The target is a phosphotyrosine protein phosphatase I domain-containing protein from Bacteroidota.

Target sequence: MIKNIILSILVIYTIFACETNSKSKEIVFVCTHGAARSPIATAYFNKLAKEHNLNYHAVFRGTEPDSSLTQETVNGLAIDGFDTKNWKPEKVTMNDIEKANKVITFDCSVPSASADEMIEWNGTPSISKDYNIARDVIKNHVEQLIEKLKKE

Starting nanobody (VHH), numbered sequentially along the chain: QVQLVESGGGLVQAGASLRLSCAASGSISDSGGSAFGWYRQAPGKQRELVAAILAADGYTNYADSVKGRFTISRDRAKNMVYLQMNSLKPEDTAVYYCNFDFLSGSNYYESWGQGTQVTVSS

Predicted structure:
Amino acid sequence: MIKNIILSILVIYTIFACETNSKSKEIVFVCTHGAARSPIATAYFNKLAKEHNLNYHAVFRGTEPDSSLTQETVNGLAIDGFDTKNWKPEKVTMNDIEKANKVITFDCSVPSASADEMIEWNGTPSISKDYNIARDVIKNHVEQLIEKLKKE
Amino acid sequence: QVQLVESGGGLVQAGASLRLSCAASGSISDSGGSAFGWYRQAPGKQRELVAAILAADGYTNYADSVKGRFTISRDRAKNMVYLQMNSLKPEDTAVYYCNFDFLSGSNYYESWGQGTQVTVSS
Repeated sequence: MIKNIILSILVIYTIFACETNSKSKEIVFVCTHGAARSPIATAYFNKLAKEHNLNYHAVFRGTEPDSSLTQETVNGLAIDGFDTKNWKPEKVTMNDIEKANKVITFDCSVPSASADEMIEWNGTPSISKDYNIARDVIKNHVEQLIEKLKKE
Repeated sequence: QVQLVESGGGLVQAGASLRLSCAASGSISDSGGSAFGWYRQAPGKQRELVAAILAADGYTNYADSVKGRFTISRDRAKNMVYLQMNSLKPEDTAVYYCNFDFLSGSNYYESWGQGTQVTVSS
């Protein structure tokens, strides 16, 4: 009786120790409204990560999210070849931060607990004034991040 | 979410061909970042990408070790994903997993099949 119970407990313990991990690590881009800078960064990151076969993906969040992406962002990303149908700004949560491999902020603050790495990309030019200039600043940051991730 | 069931594995000799099938069911979305993939894992090794196909436009990507030998394809009407494996080598011996990544800018999730064994004897 007792010997069989101990054996059963050991089998259960070894089964629980064989959990599979997600194949992809999450990057969380955060701006205040989740409607311009962080969606643009997310689009370019996911494209480049796929092109380089990196085990990373990105999502975007807002600290005070709008209900939708800005029209300038939707139009600019569409011209750039991205489909943003069903993209919706969502409020950043503690779970988002805890799950993230990296949290990257655009001129905003998030609780920093439990994130593996926090990165700040401050001073992005206005999307509404000139999408192309602002997009190119964000794209350059994303390209540099991608080059770092290729070495890890 | 999406459920995936693989079939078509087996024991073959080196140089043979084999076609794996993946039946996908559930709420499948063809959003721009979403993809189907085949992964493989040999005993004692990490799971590795074999081939991927983007759900929206059908763009494909392959591991270097299988380029020119393996072809991923999708039948949208049947919700099937295939891996045609030609010129098989003993090094291709592994459990092959079908995968679906849902990726929109707002959300990400993964779905995995249970796997199908491919064994290539010399």

All structures and binding effects described here were predicted by computation, and none was measured in a laboratory.

## Histidine at 104

The mutant with S to H at position 104, in CDR3, was predicted to be a far better binder than the starting design. The serine had only grazed target A58 and W87, whereas the histidine rested against target N86. The whole pose moved: CDR2 gained contacts with target K47, E51 and N53, while CDR3 gave up some with N46, F60 and K88. The gain may therefore reflect the new seating as much as the ring itself. This mutant became the incumbent.

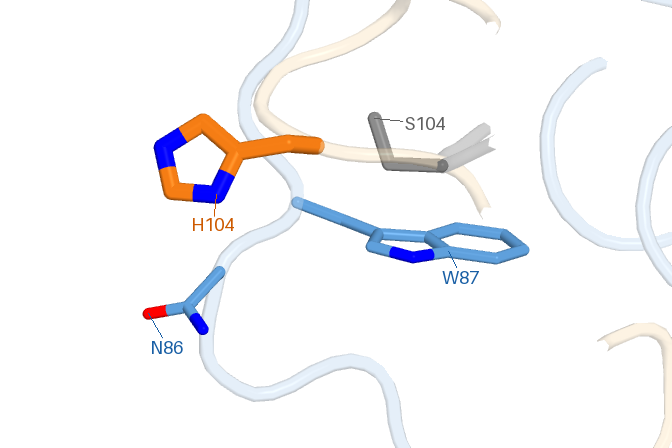
S to H at position 104, with the old side chain in gray, the new one in orange, and target N86 and W87 in blue. Throughout, dashed lines are the polar contacts of just the one model drawn; a bond that most other predictions lack is treated as absent in the text.

## Glutamine at 103

Predicted affinity after L to Q at position 103 turned out far lower. The leucine had lain against target W87, and a polar amide may have been a poor substitute in this background. The mutant could not be placed reliably on the target, however, and was dropped.

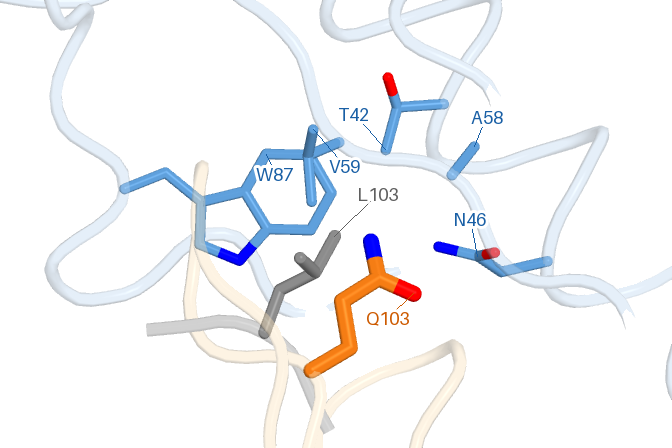
L to Q at position 103, near target T42, N46 and W87.

## Tyrosine at 101

Introducing D to Y at position 101 sharply decreased the computed affinity. The CDR3 aspartate had formed a salt bridge with target K50, which a bulky, neutral tyrosine cannot make. No dependable pose emerged to separate lost charge from added bulk, and the incumbent stayed.

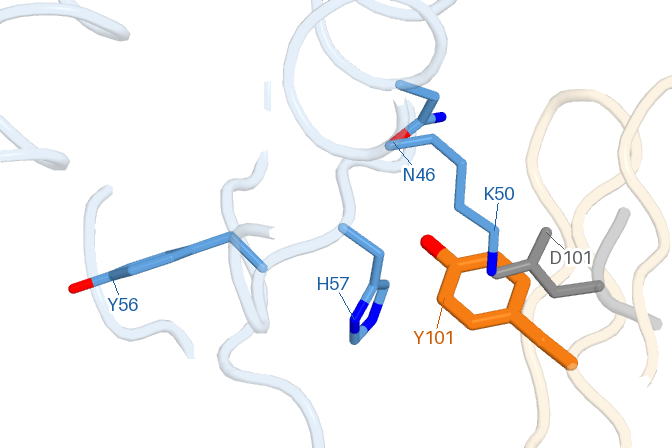
D to Y at position 101, near target N46, K50 and H57.

## Tyrosine at 101, threonine at 106

With D to Y at position 101 and S to T at position 106, the binder was predicted to engage the target far less strongly than the incumbent did. Binder S106 had hydrogen-bonded to target F60, R61, K88 and E90, but this mutant's placement was uncertain. Since the tyrosine alone had done similar damage, the discarded pair said little about threonine.

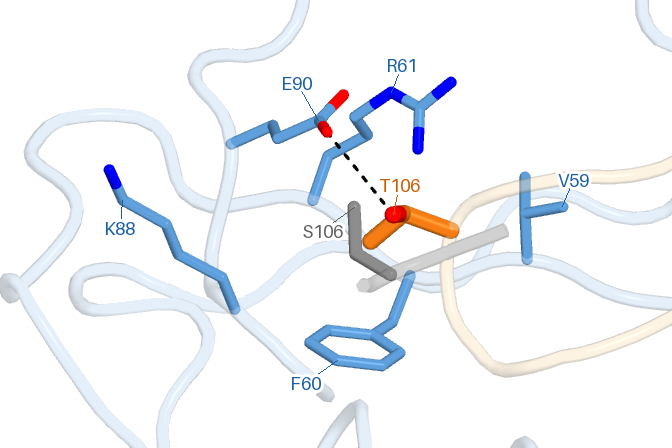
S to T at position 106, near target F60, R61, K88 and E90.

## Isoleucine at 31, aspartate at 61

Modelled binding dropped with S to I at position 31 and N to D at position 61. In CDR1, the serine had touched target F82 and D83, while the isoleucine found no consistent partner. In CDR2, the aspartate stayed against target E51, also an acid, but lost the asparagine's contact with N53 and its hydrogen bond to the K50 backbone. Either mutation could have been responsible, and neither was kept.

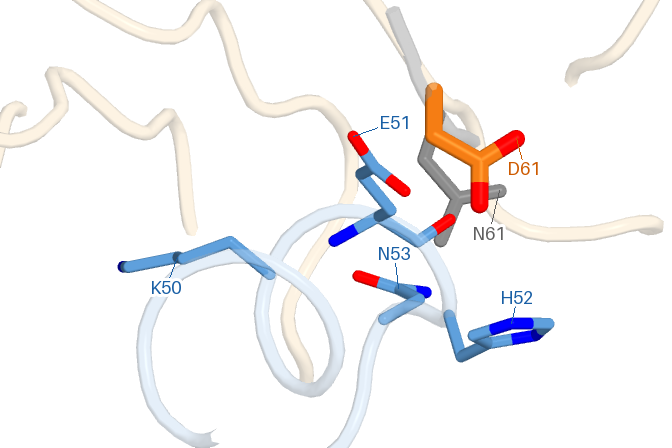
N to D at position 61, near target K50, E51 and N53.

## Leucine at 108

The mutant with Y to L at position 108 was predicted to be a far worse binder than the incumbent. The CDR3 tyrosine had leaned on target H57, and with leucine the complex could not be modelled convincingly. That suggested a preference for a broad aromatic face over this strand, and the tyrosine stayed.

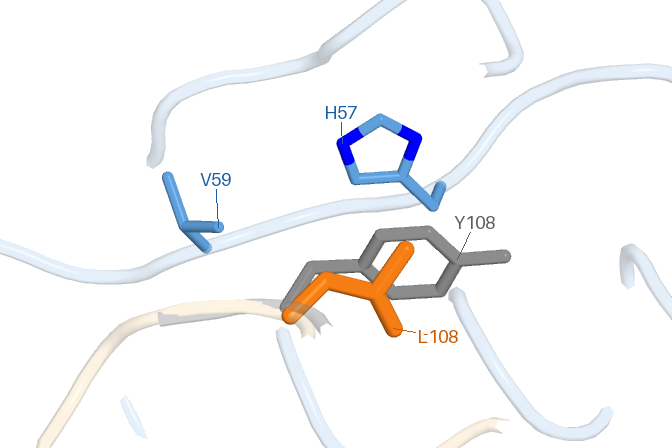
Y to L at position 108, near target H57 and V59.

## Tryptophan at 108

Computed affinity after Y to W at position 108 came out higher. The indole kept the contact with target H57 and also reached N46 and K50 on the helix, so wider aromatic coverage was a plausible cause. Binder L103 picked up target F60, although CDR2 and S106 lost some contacts. The tryptophan joined H104 in the incumbent.

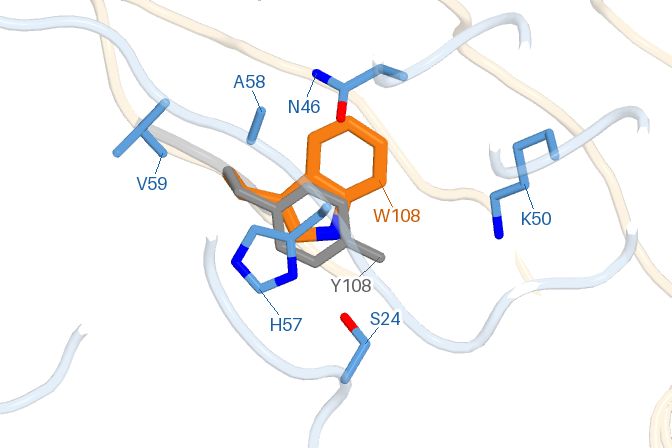
Y to W at position 108, near target N46, K50 and H57.

## Glutamine at 103 alongside W108

Introducing L to Q at position 103 into this incumbent left its predicted affinity about unchanged. The glutamine lost the leucine's contact with target F60 but stayed against W87 and hydrogen-bonded to N46, while CDR1 and CDR2 gained contacts. The same mutation had been very costly before, so W108 apparently made this position more forgiving. The incumbent kept its leucine.

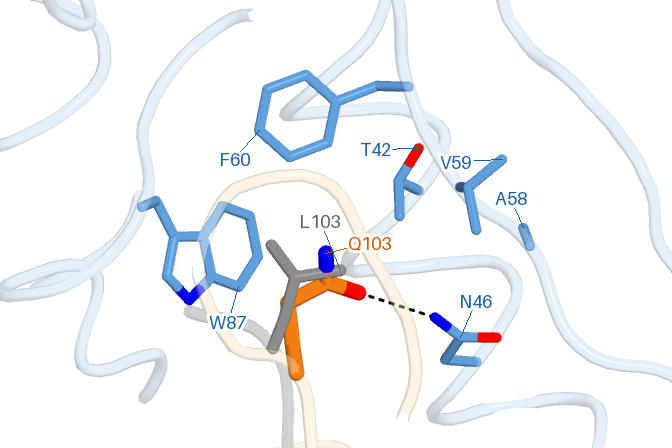
L to Q at position 103, near target N46, F60 and W87.

## Methionine at 103, arginine at 104

With L to M at position 103 and H to R at position 104, the binder was predicted to engage the target more strongly than the incumbent did. The methionine retained target F60 and W87 and extended to T42, and binder S106 gained a main-chain hydrogen bond with F60. The arginine only brushed target N86, where the histidine had rested. The contacts pointed toward methionine, but this mutant could not separate the two mutations, and both were carried forward.

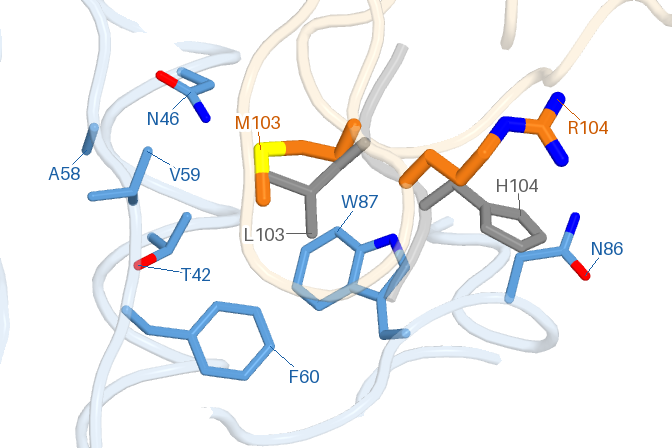
L to M at position 103 and H to R at position 104, near target T42, F60, N86 and W87.

## Glycines at 35 and 106

Predicted binding fell steeply with A to G at position 35 and S to G at position 106. Residue 35 all but lost contact with target K50, and binder D101 and W108 no longer nestled against that lysine. G106 made backbone hydrogen bonds to target R61, K88 and E90 but lost the serine's hold on F60. Thinner packing or extra flexibility at either site could have contributed, and both mutations were dropped.

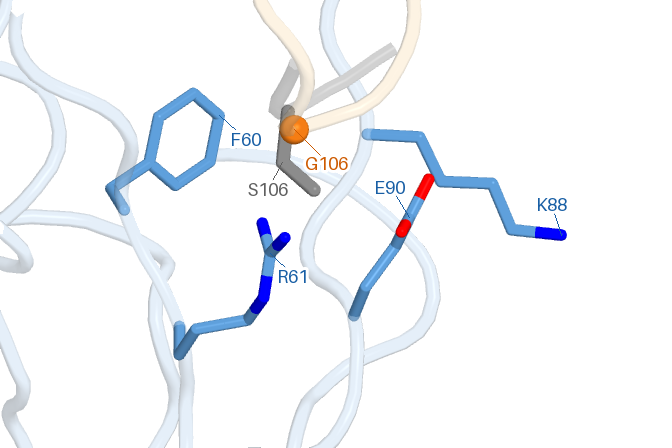
S to G at position 106, near target F60, R61, K88 and E90.

## Aspartate at 61

On its own, N to D at position 61 gave a far worse predicted binder than the incumbent. The asparagine had hydrogen-bonded to target N53 and the E51 backbone, whereas the aspartate scarcely reached either. Losing the amide donor and placing a negative charge near E51 probably both hurt. The asparagine stayed.

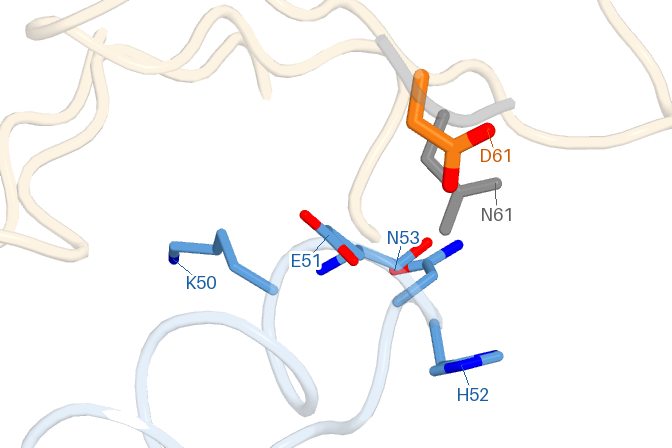
N to D at position 61, near target K50, E51, H52 and N53.

## Isoleucine at 103

Computed affinity after M to I at position 103 was far lower. The isoleucine touched target W87 but lost T42 and F60, and the main-chain bond from binder S106 to F60 went too. Hydrophobicity alone seemed insufficient, perhaps because a short, beta-branched side chain fitted poorly. Methionine was retained.

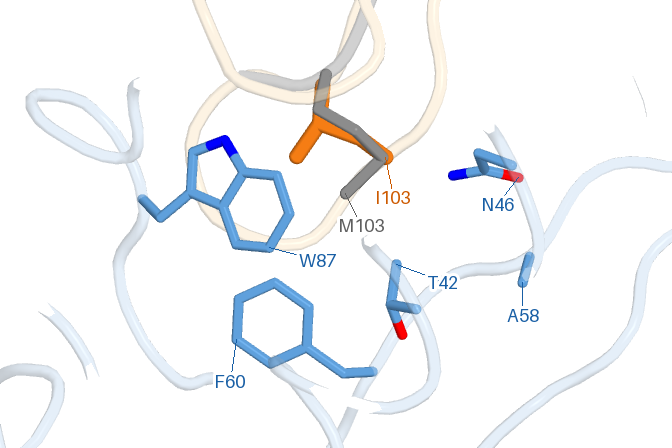
M to I at position 103, near target T42, F60 and W87.

## Asparagine at 106

Introducing S to N at position 106 decreased the predicted affinity. The asparagine still lay against target F60 and E90 and bonded to R61, and it added a bond to the K88 backbone. However, the serine's hydrogen bonds to F60 and E90 disappeared, as did that from binder N107 to E90. The larger amide may have displaced the loop, and it was not kept.

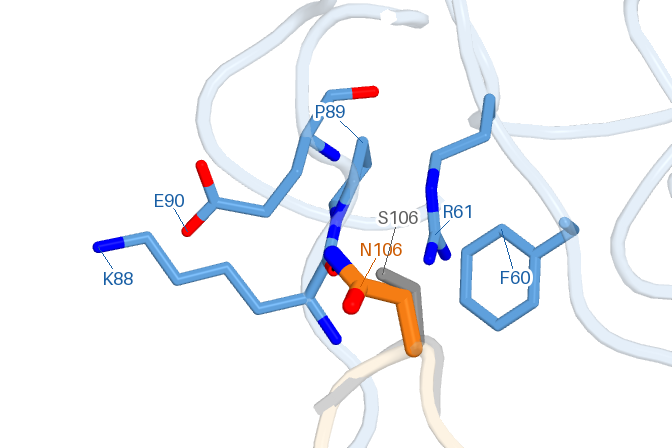
S to N at position 106, near target F60, R61, K88 and E90.

## Methionine at 31

The mutant with S to M at position 31 was predicted to engage the target less strongly than the incumbent did. The serine had sat against target D83 and W87, while the methionine only skimmed D83 and N86 in a shifted pose. Together with the earlier isoleucine, this suggested that large nonpolar side chains suited this target loop poorly. Serine stayed.

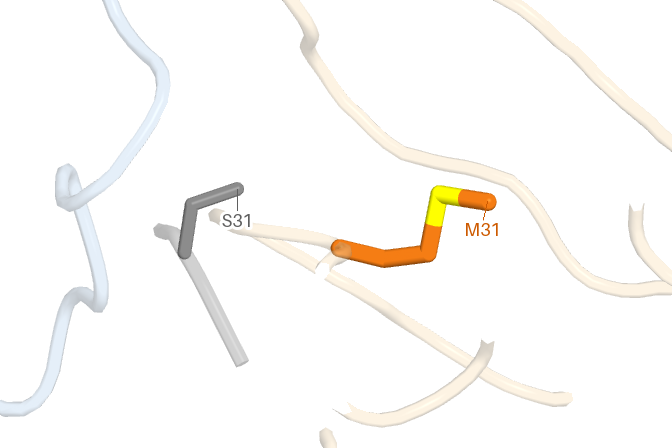
S to M at position 31, with the old binder laid onto the new pose and no target residue close enough to draw.

## Glutamine at 104

Modelled binding stayed about level with R to Q at position 104. Both side chains made only glancing contact with target N86, so the positive charge appeared to contribute little. The incumbent kept its arginine.

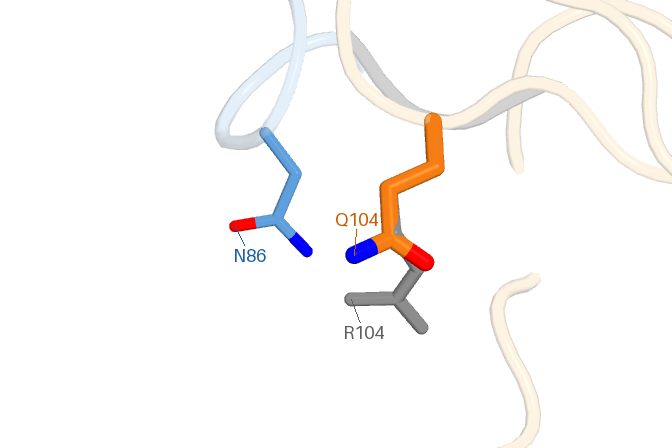
R to Q at position 104, near target N86.

## Arginine at 106

The mutant with S to R at position 106 was predicted to be a far worse binder than the incumbent. The arginine formed salt bridges with target E90 and D96, but it approached the like-charged R61 and lost F60. Binder G105 also lost its backbone bond to target K88, and N107 its bonds to R61 and E90. The salt bridges apparently could not repay that disruption, and the mutant was dropped.

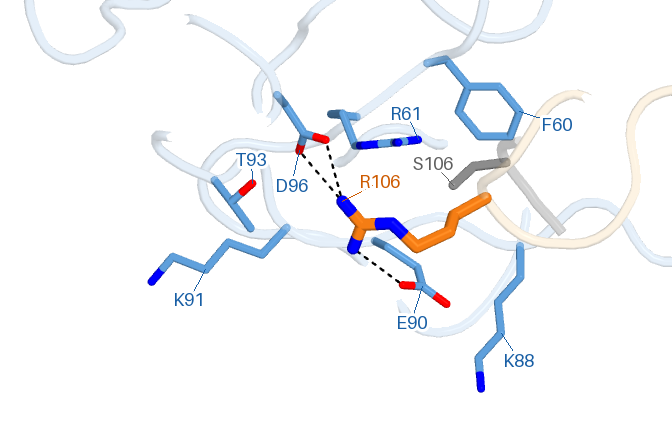
S to R at position 106, near target F60, R61, E90 and D96.

## Threonine at 101, alanine at 106

Predicted affinity after D to T at position 101 and S to A at position 106 turned out higher. The threonine stayed against target K50 without the salt bridge, and framework Y39 gained a hydrogen bond to that lysine. The alanine gave up the hydroxyl's bonds but remained against target F60 and E90, with its backbone bonded to F60, R61 and now K88. Binder W108 traded target N46 and K50 for S24. Neither mutation was tested alone, so the credit could not be divided, and both were kept.

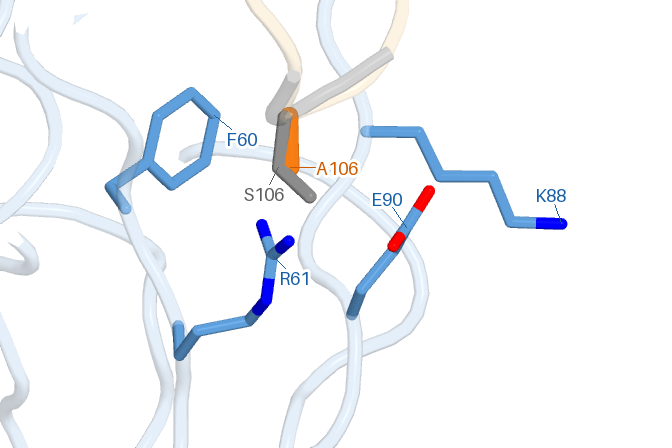
S to A at position 106, near target F60, R61, K88 and E90.

## The best design and what the target wants

That mutant was the best overall, with predicted binding far better than the start's. It differed from the start only in CDR3, at T101, M103, R104, A106 and W108.

Final sequence: QVQLVESGGGLVQAGASLRLSCAASGSISDSGGSAFGWYRQAPGKQRELVAAILAADGYTNYADSVKGRFTISRDRAKNMVYLQMNSLKPEDTAVYYCNFTFMRGANWYESWGQGTQVTVSS

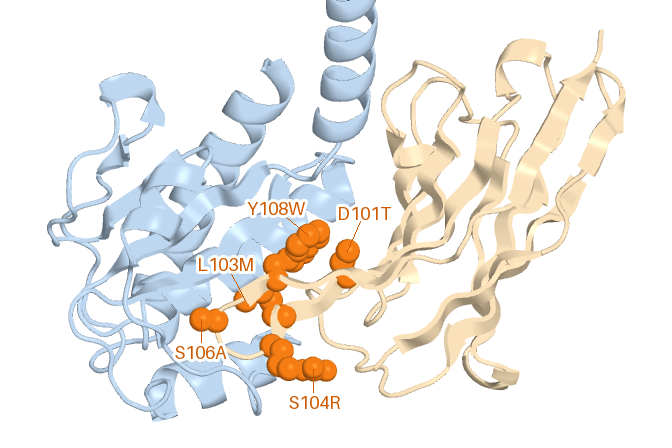
The final complex, with the target in pale blue, the binder in pale orange, and the side chains that differ from the start as orange spheres.

The predictions favored a CDR3 whose backbone, at positions 105 and 106, hydrogen-bonded to target F60, R61, N86 and K88, with binder N107 holding R61 and E90. Position 106 did best as alanine or serine. They also favored a long, flexible methionine at 103 against target T42, F60 and W87, and an aromatic at 108, preferably tryptophan, over target H57. Position 101 accepted aspartate or threonine beside target K50, so its charge seemed dispensable. At 104, histidine far outdid serine, and arginine and glutamine later served about equally.

Outside CDR3, the predictions favored a small polar serine at 31 near target D83 and a neutral, hydrogen-bonding asparagine at 61 near target E51 and N53. They argued against large nonpolar residues at 31, an acid at 61, tyrosine at 101, isoleucine at 103, asparagine or arginine at 106, leucine at 108, and paired glycines at 35 and 106. Glutamine at 103 was tolerated only once W108 was in place.